Engineer: The target is a thioesterase from Bacilli, possibly just one domain of it: MDKTVIEIKGLYTLQPRFSDFDSYGIAHHGKYLYWLEEARFDFIRKYFGEDEEHSIHMYKFPLTNQYLKYIKSFKPECTVAIRYNLKGDLISNKFQFFYRLFDNKNQLCCKGMTTHVLLDDKGNLVKELPDVISERLIKIDFTQKNTKDAED

The starting design is a 71-residue minibinder: QELDITEEEFAEAFKAATGKTLEDVEGEWAYFELENLDDEYVIYFQLMDYDEDSEEFTPISKPGVLRFRKQ

Where do they meet?

Analyst: Every structure and outcome here is computed, not measured. The binder's first strand pairs with the target strand running from Gln66 to Tyr70. Binder Trp29, Tyr31, Met48 and Phe57 gather around target Tyr67, while the binder's first helix rests against target His28 and His29.

Engineer: Is binding worse or better with F10I/E28D/M48F?

Analyst: Worse, by prediction. Originally, binder Phe10 packs against target His29, Met48 meets target Tyr67, and Glu28 only grazes the target strand. The variant has no reliable pose, so no single edit can be blamed.

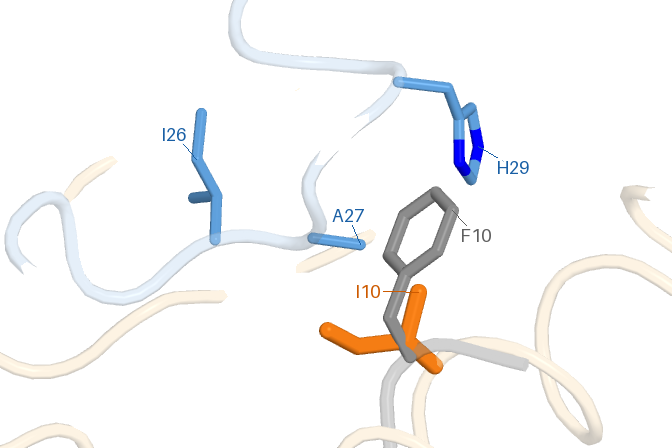
F10I laid onto the earlier pose near target Ile26, Ala27 and His29, with the old side chain gray, the new orange and target residues blue. The close-ups each come from a single predicted structure, whose polar contacts are dashed; the text follows the consensus of the predictions, so the two can differ.

Engineer: If we swap in F10N/W29D/F57V, does the binder hold on differently?

Analyst: Yes, its predicted hold is far weaker, and its placement is uncertain. Three aromatic contacts are replaced together: binder Phe10 on target His29, Trp29 across target Tyr67 to Lys69, and Phe57 on target Tyr67 and Met113. Smaller side chains probably cannot cover those surfaces.

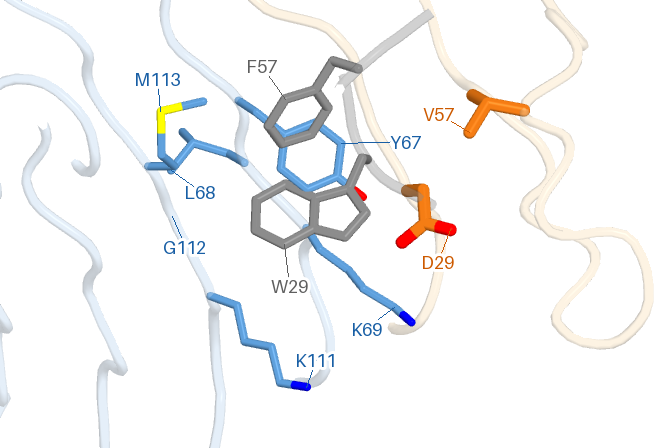
W29D and F57V near target Tyr67, Lys69, Lys111 and Met113.

Engineer: Would E26N tighten or loosen the grip?

Analyst: Neither, the predictions suggest. Glutamate and asparagine in this binder loop both just brush target Tyr70 and Ile71, so the charge seems to contribute little.

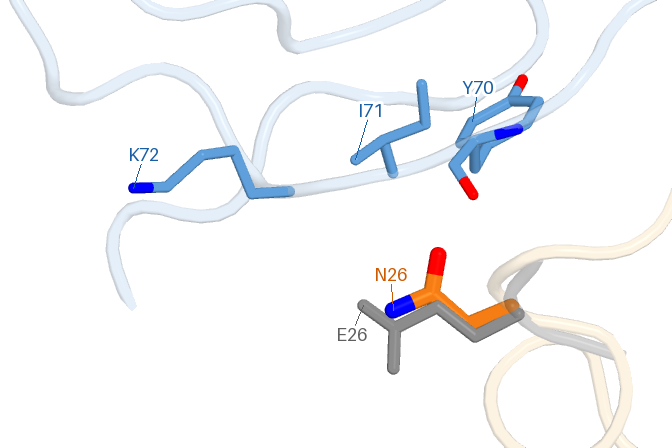
E26N beside target Tyr70, Ile71 and Lys72.

Engineer: Tighter or looser after E28S?

Analyst: About the same computed binding. Serine skims target Leu68 to Tyr70, as glutamate does. Binder Glu7 gains a backbone hydrogen bond to target His28, without evident benefit.

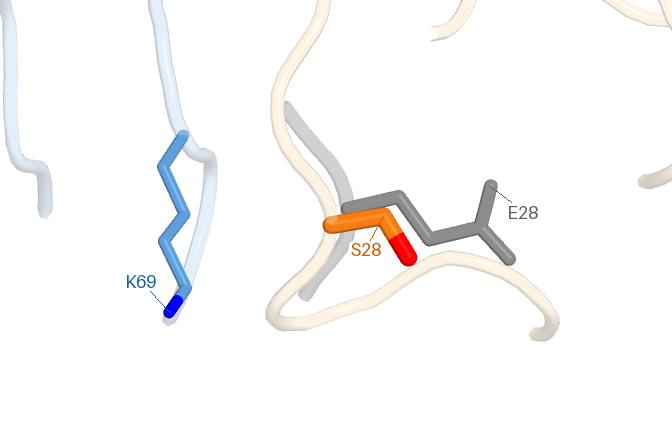
E28S beside target Lys69.

Engineer: How does L22M fare against the baseline?

Analyst: It is predicted to fare better and becomes the baseline. Leucine in this binder loop packs against target His29. The longer, flexible methionine keeps that contact and reaches target Tyr70, which may explain the gain.

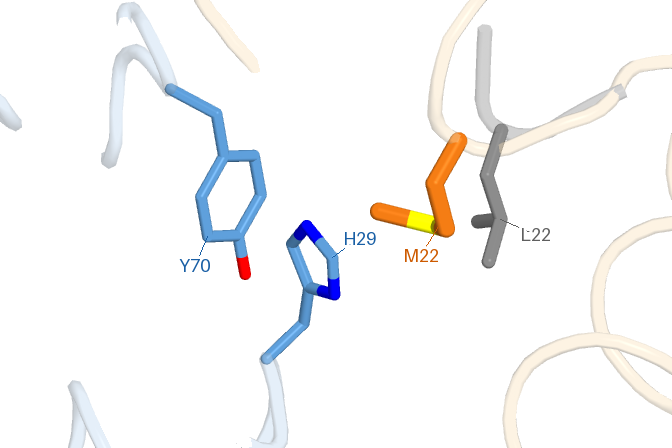
L22M with target His29 and Tyr70.

Engineer: Is binding worse or better with Q1N/E7I/F57L?

Analyst: Far worse in the model, with no trustworthy pose. In the baseline, binder Gln1 hydrogen-bonds through backbone to target Tyr34, Glu7 hydrogen-bonds to target His29, and Phe57 covers target Tyr67 and Met113. Isoleucine's side chain cannot hydrogen-bond and leucine has no ring, but their effects are inseparable here.

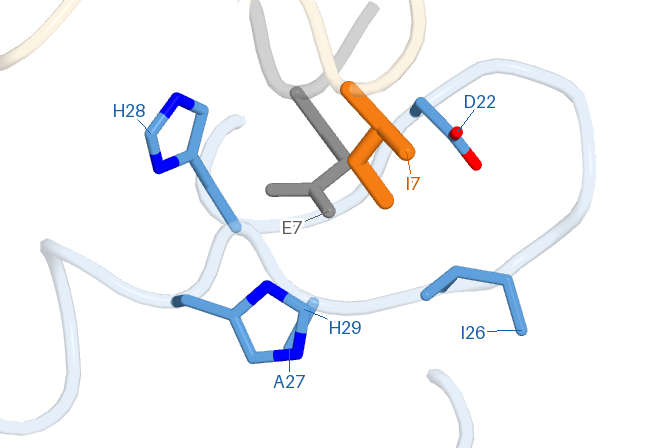
E7I near target Asp22, His28 and His29.

Engineer: Does E7K/L34I change the hold?

Analyst: Yes, the predicted hold weakens. Binder Lys7 still touches target Asp22 but loses glutamate's hydrogen bonds to target His29, and binder Met22 leaves target Tyr70. Those losses plausibly outweigh binder Ile34's closer packing on target Leu33 and Tyr34.

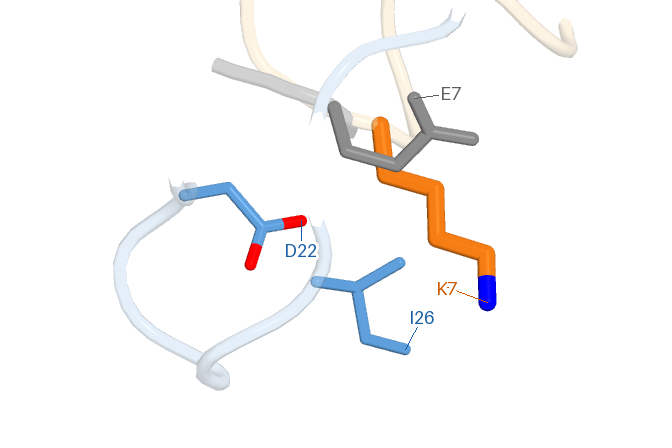
E7K near target Asp22 and Ile26, with the old binder laid onto the new pose.

Engineer: Would F10H tighten or loosen the grip?

Analyst: The predicted grip is far looser, with no dependable pose. Phe10, on the binder's first helix, packs against target His28 and His29. Histidine is also a ring, but smaller and more polar, so this spot apparently wants a broad hydrophobic face.

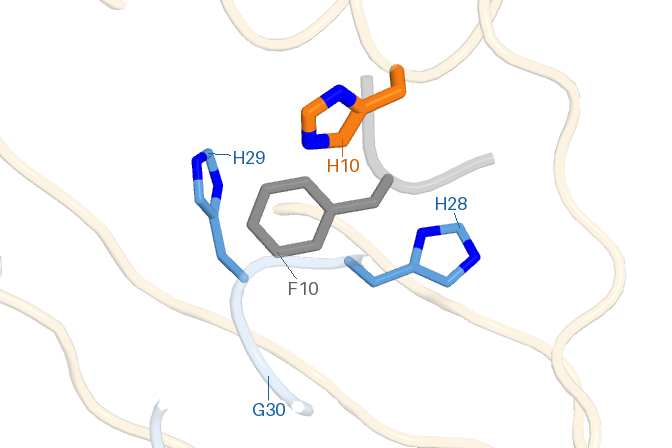
F10H near target His28, His29 and Gly30.

Engineer: Tighter or looser after W29D alone?

Analyst: Much looser, by prediction, and the pose is unresolved. The binder's tryptophan spans target Tyr67, Leu68, Lys69, Lys111 and Gly112. Aspartate might seem suited to those lysines, but charge apparently cannot replace a large ring packed against them.

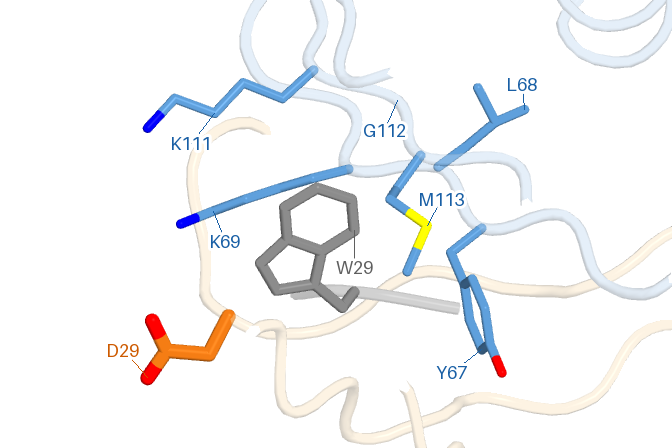
W29D laid onto the earlier pose near target Tyr67, Lys69 and Lys111.

Engineer: How does F32L/F57Y compare?

Analyst: It fares worse in the calculation. Binder Leu32 keeps the strand pairing and the packing on target Leu33 and Leu68, but misses target Tyr70. Binder Tyr57 retains phenylalanine's contacts, while nearby Glu55 loses its salt bridge to target Lys87. Either edit could be responsible.

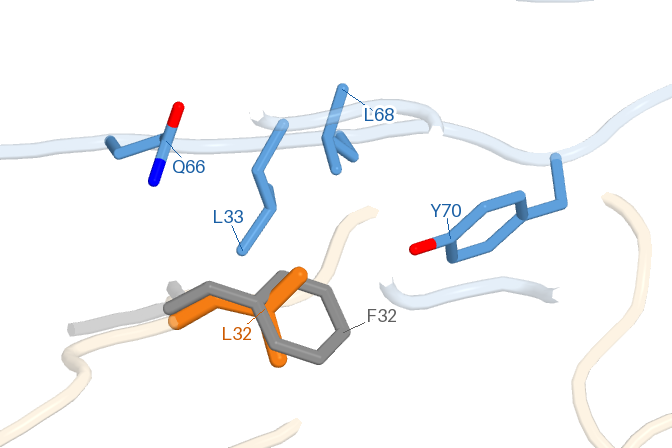
F32L with target Leu33, Gln66, Leu68 and Tyr70.

Engineer: Is binding worse or better with A17E?

Analyst: Predicted binding is better, making this the baseline. Neither residue at this position in the binder's first helix steadily touches the target. Elsewhere, binder Glu2 and Leu34 gain packing on target Tyr34 and Leu33 respectively, while Met22 loses target Tyr70. The effect appears indirect.

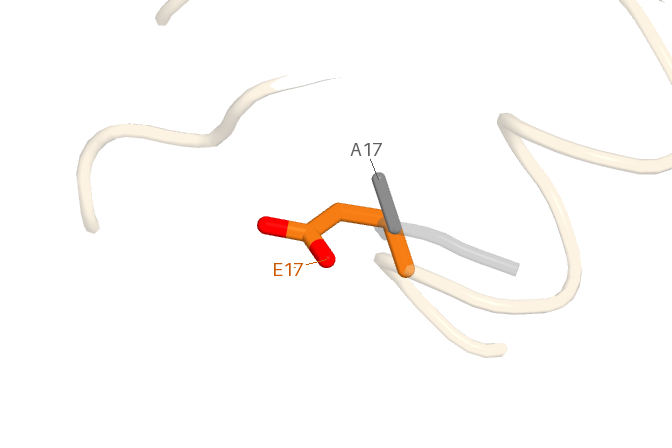
A17E, with no target residue close enough to draw.

Engineer: If we swap in L3Y/M22L, is the hold different?

Analyst: Yes, it is expected to hold better, and both edits carry forward. Binder Tyr3 keeps leucine's packing on target Gly30 and Tyr34, adds His28 and Lys31, and hydrogen-bonds to Gly30's backbone. The restored binder Leu22 only grazes target His29, and binder Glu2 loses a salt bridge to target Lys31. Tyrosine is the plausible contributor, though it is not tested alone.

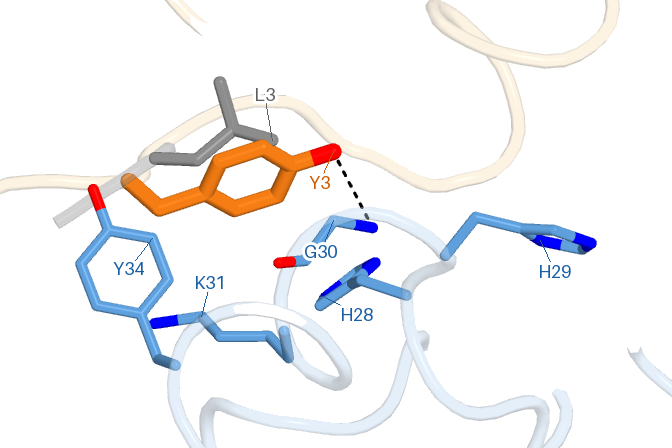
L3Y with target His28, Gly30, Lys31 and Tyr34.

Engineer: Would K20L tighten or loosen the grip?

Analyst: Loosen it, the model says. Neither residue in this binder loop makes steady target contact, but the pose shifts, and binder Tyr3 loses its hydrogen bond to target Gly30 and its packing on Lys31. The contacts don't reveal why it moves.

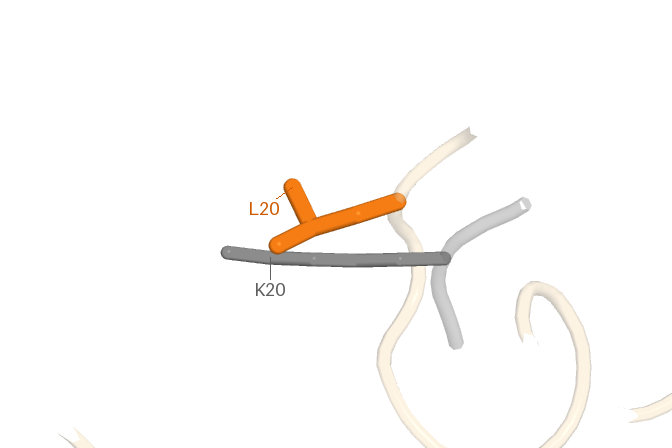
K20L, with no target residue within drawing range.

Engineer: Tighter or looser after I5F/E7F/F57A?

Analyst: Far looser, as computed. Binder Phe5 scarcely touches target His28, like isoleucine. Binder Phe7 still packs but gives up glutamate's hydrogen bonds, and Ala57 no longer reaches target Met113. A new salt bridge from binder Glu52 to target Lys111 apparently cannot compensate.

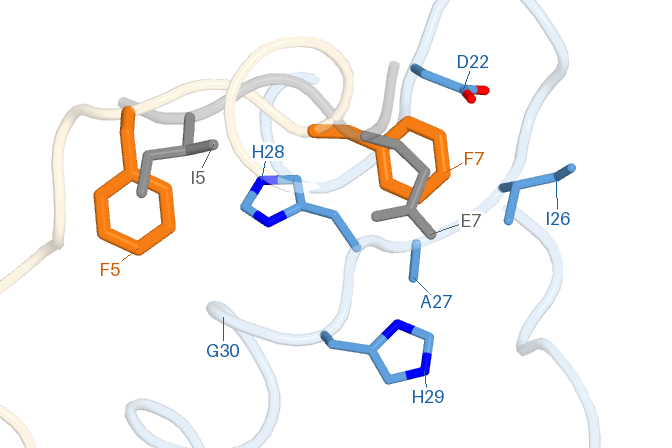
E7F and I5F near target Asp22, Ile26, His28 and His29.

Engineer: How does E28M fare against the baseline?

Analyst: Worse, by prediction. Methionine, like glutamate, only skims the target strand. The pose moves, however, pulling binder Tyr3 off target Gly30 and Lys31, which may be the real cost.

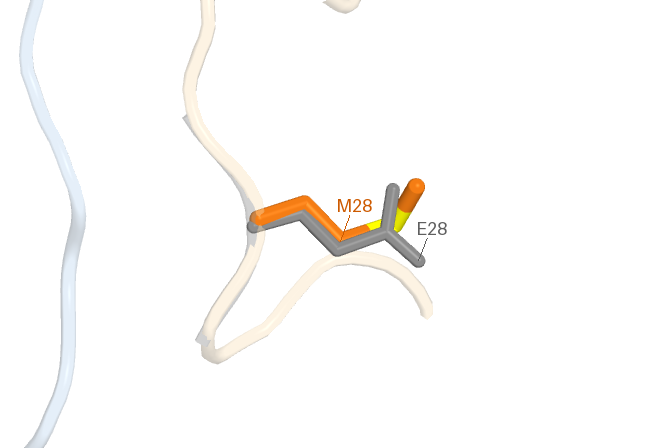
E28M, with no target residue near enough to show.

Engineer: Is binding worse or better with I5R/L22V?

Analyst: Far worse in the model. Binder Arg5 trades a faint contact with target His28 for packing and a backbone hydrogen bond at Gly25, while the shorter binder Val22 loses touch with target His29. The pose shifts, again costing binder Tyr3 its contacts with target Gly30 and Lys31.

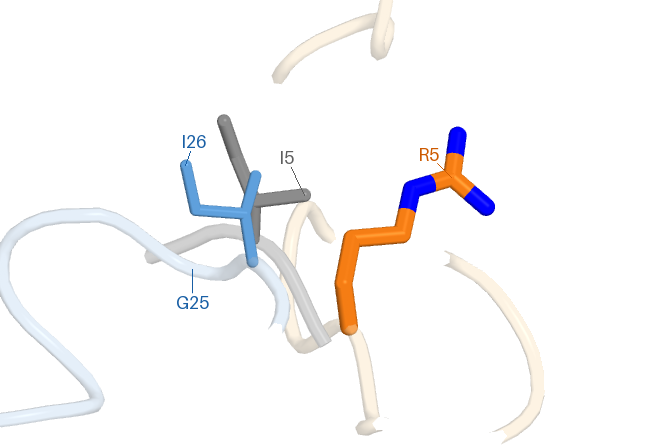
I5R beside target Gly25 and Ile26.

Engineer: Does K20L/E26I/E33F change the hold?

Analyst: Yes, the predicted hold improves, and all three edits stay. Binder Ile26 packs on target Ile71, which glutamate only brushes. Binder Phe33 packs on target Leu63 and Asn65, where glutamate has no steady contact. Binder Leu20 still has no steady contact and is unfavorable alone, so the new hydrophobic packing probably supplies the gain.

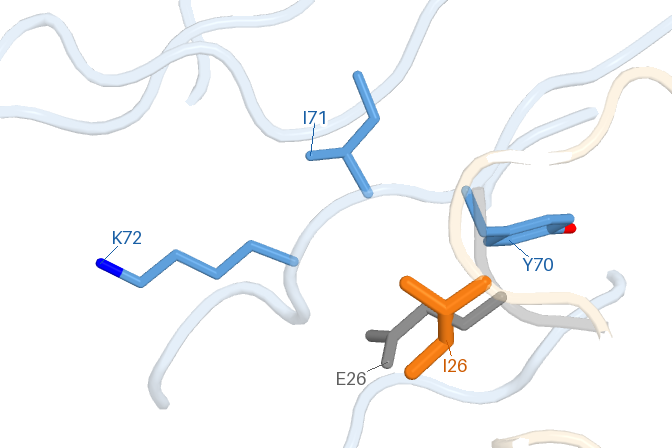
E26I beside target Tyr70, Ile71 and Lys72.

Engineer: Would E28D/A30R tighten or loosen the grip?

Analyst: Loosen it, according to the prediction. Binder Asp28 remains peripheral. Binder Arg30 keeps alanine's backbone pairing with target Leu68, adding a hydrogen bond to target His29 and packing on Tyr70. These contacts don't explain the decline.

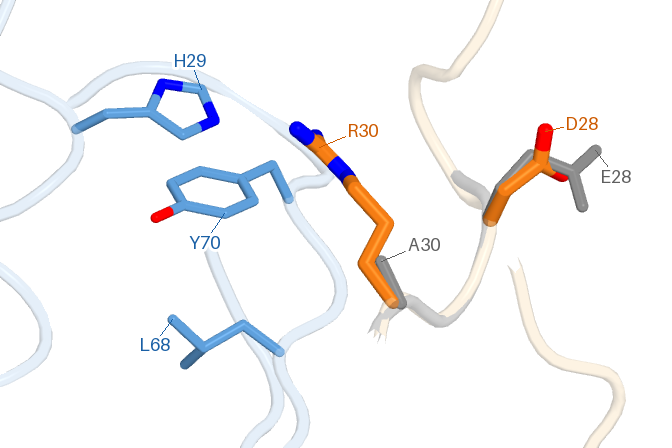
A30R and E28D near target His29, Leu68 and Tyr70.

Engineer: Which design is best overall?

Analyst: The one carrying L3Y/A17E/K20L/E26I/E33F, with Leu22 restored. It has a confidently modelled interface and is predicted to bind far better than the start: QEYDITEEEFAEAFKAETGLTLEDVIGEWAYFFLENLDDEYVIYFQLMDYDEDSEEFTPISKPGVLRFRKQ

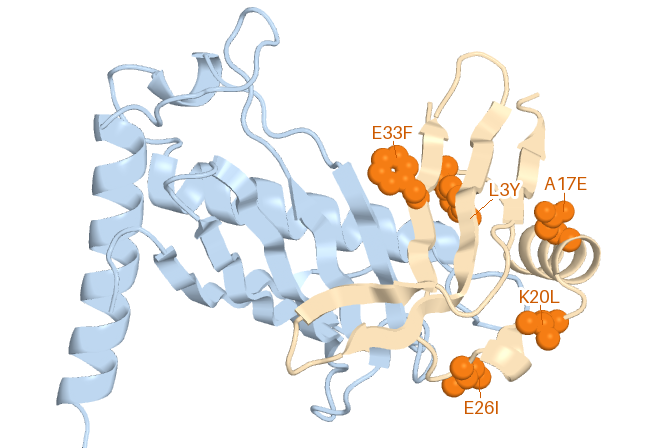
The final complex, target pale blue and binder pale orange, with side chains that differ from the start as orange spheres.

Engineer: What does this target want from a binder?

Analyst: The predictions favor a paired strand surrounded by large nonpolar side chains. Binder Gly27, Ala30 and Phe32 bond through their backbones to target Tyr70, Leu68 and Gln66. The clearest side-chain needs are binder Trp29, spread over target Tyr67 and the nearby lysines, and Phe10 against target His29.

Evidence from combined edits also favors keeping binder Glu7 for hydrogen bonding to target His29, Phe32 on target Leu33 and Leu68, and Phe57 on target Tyr67 and Met113. At the edges, it favors binder Tyr3 by target Gly30, Ile26 on target Ile71, and Phe33 on target Leu63.

The predictions argue against shrinking the central aromatics or making them polar, and against removing binder Glu7's hydrogen bonds. Even edits with little target contact need care, since several unfavorable ones shift the pose and dislodge binder Tyr3.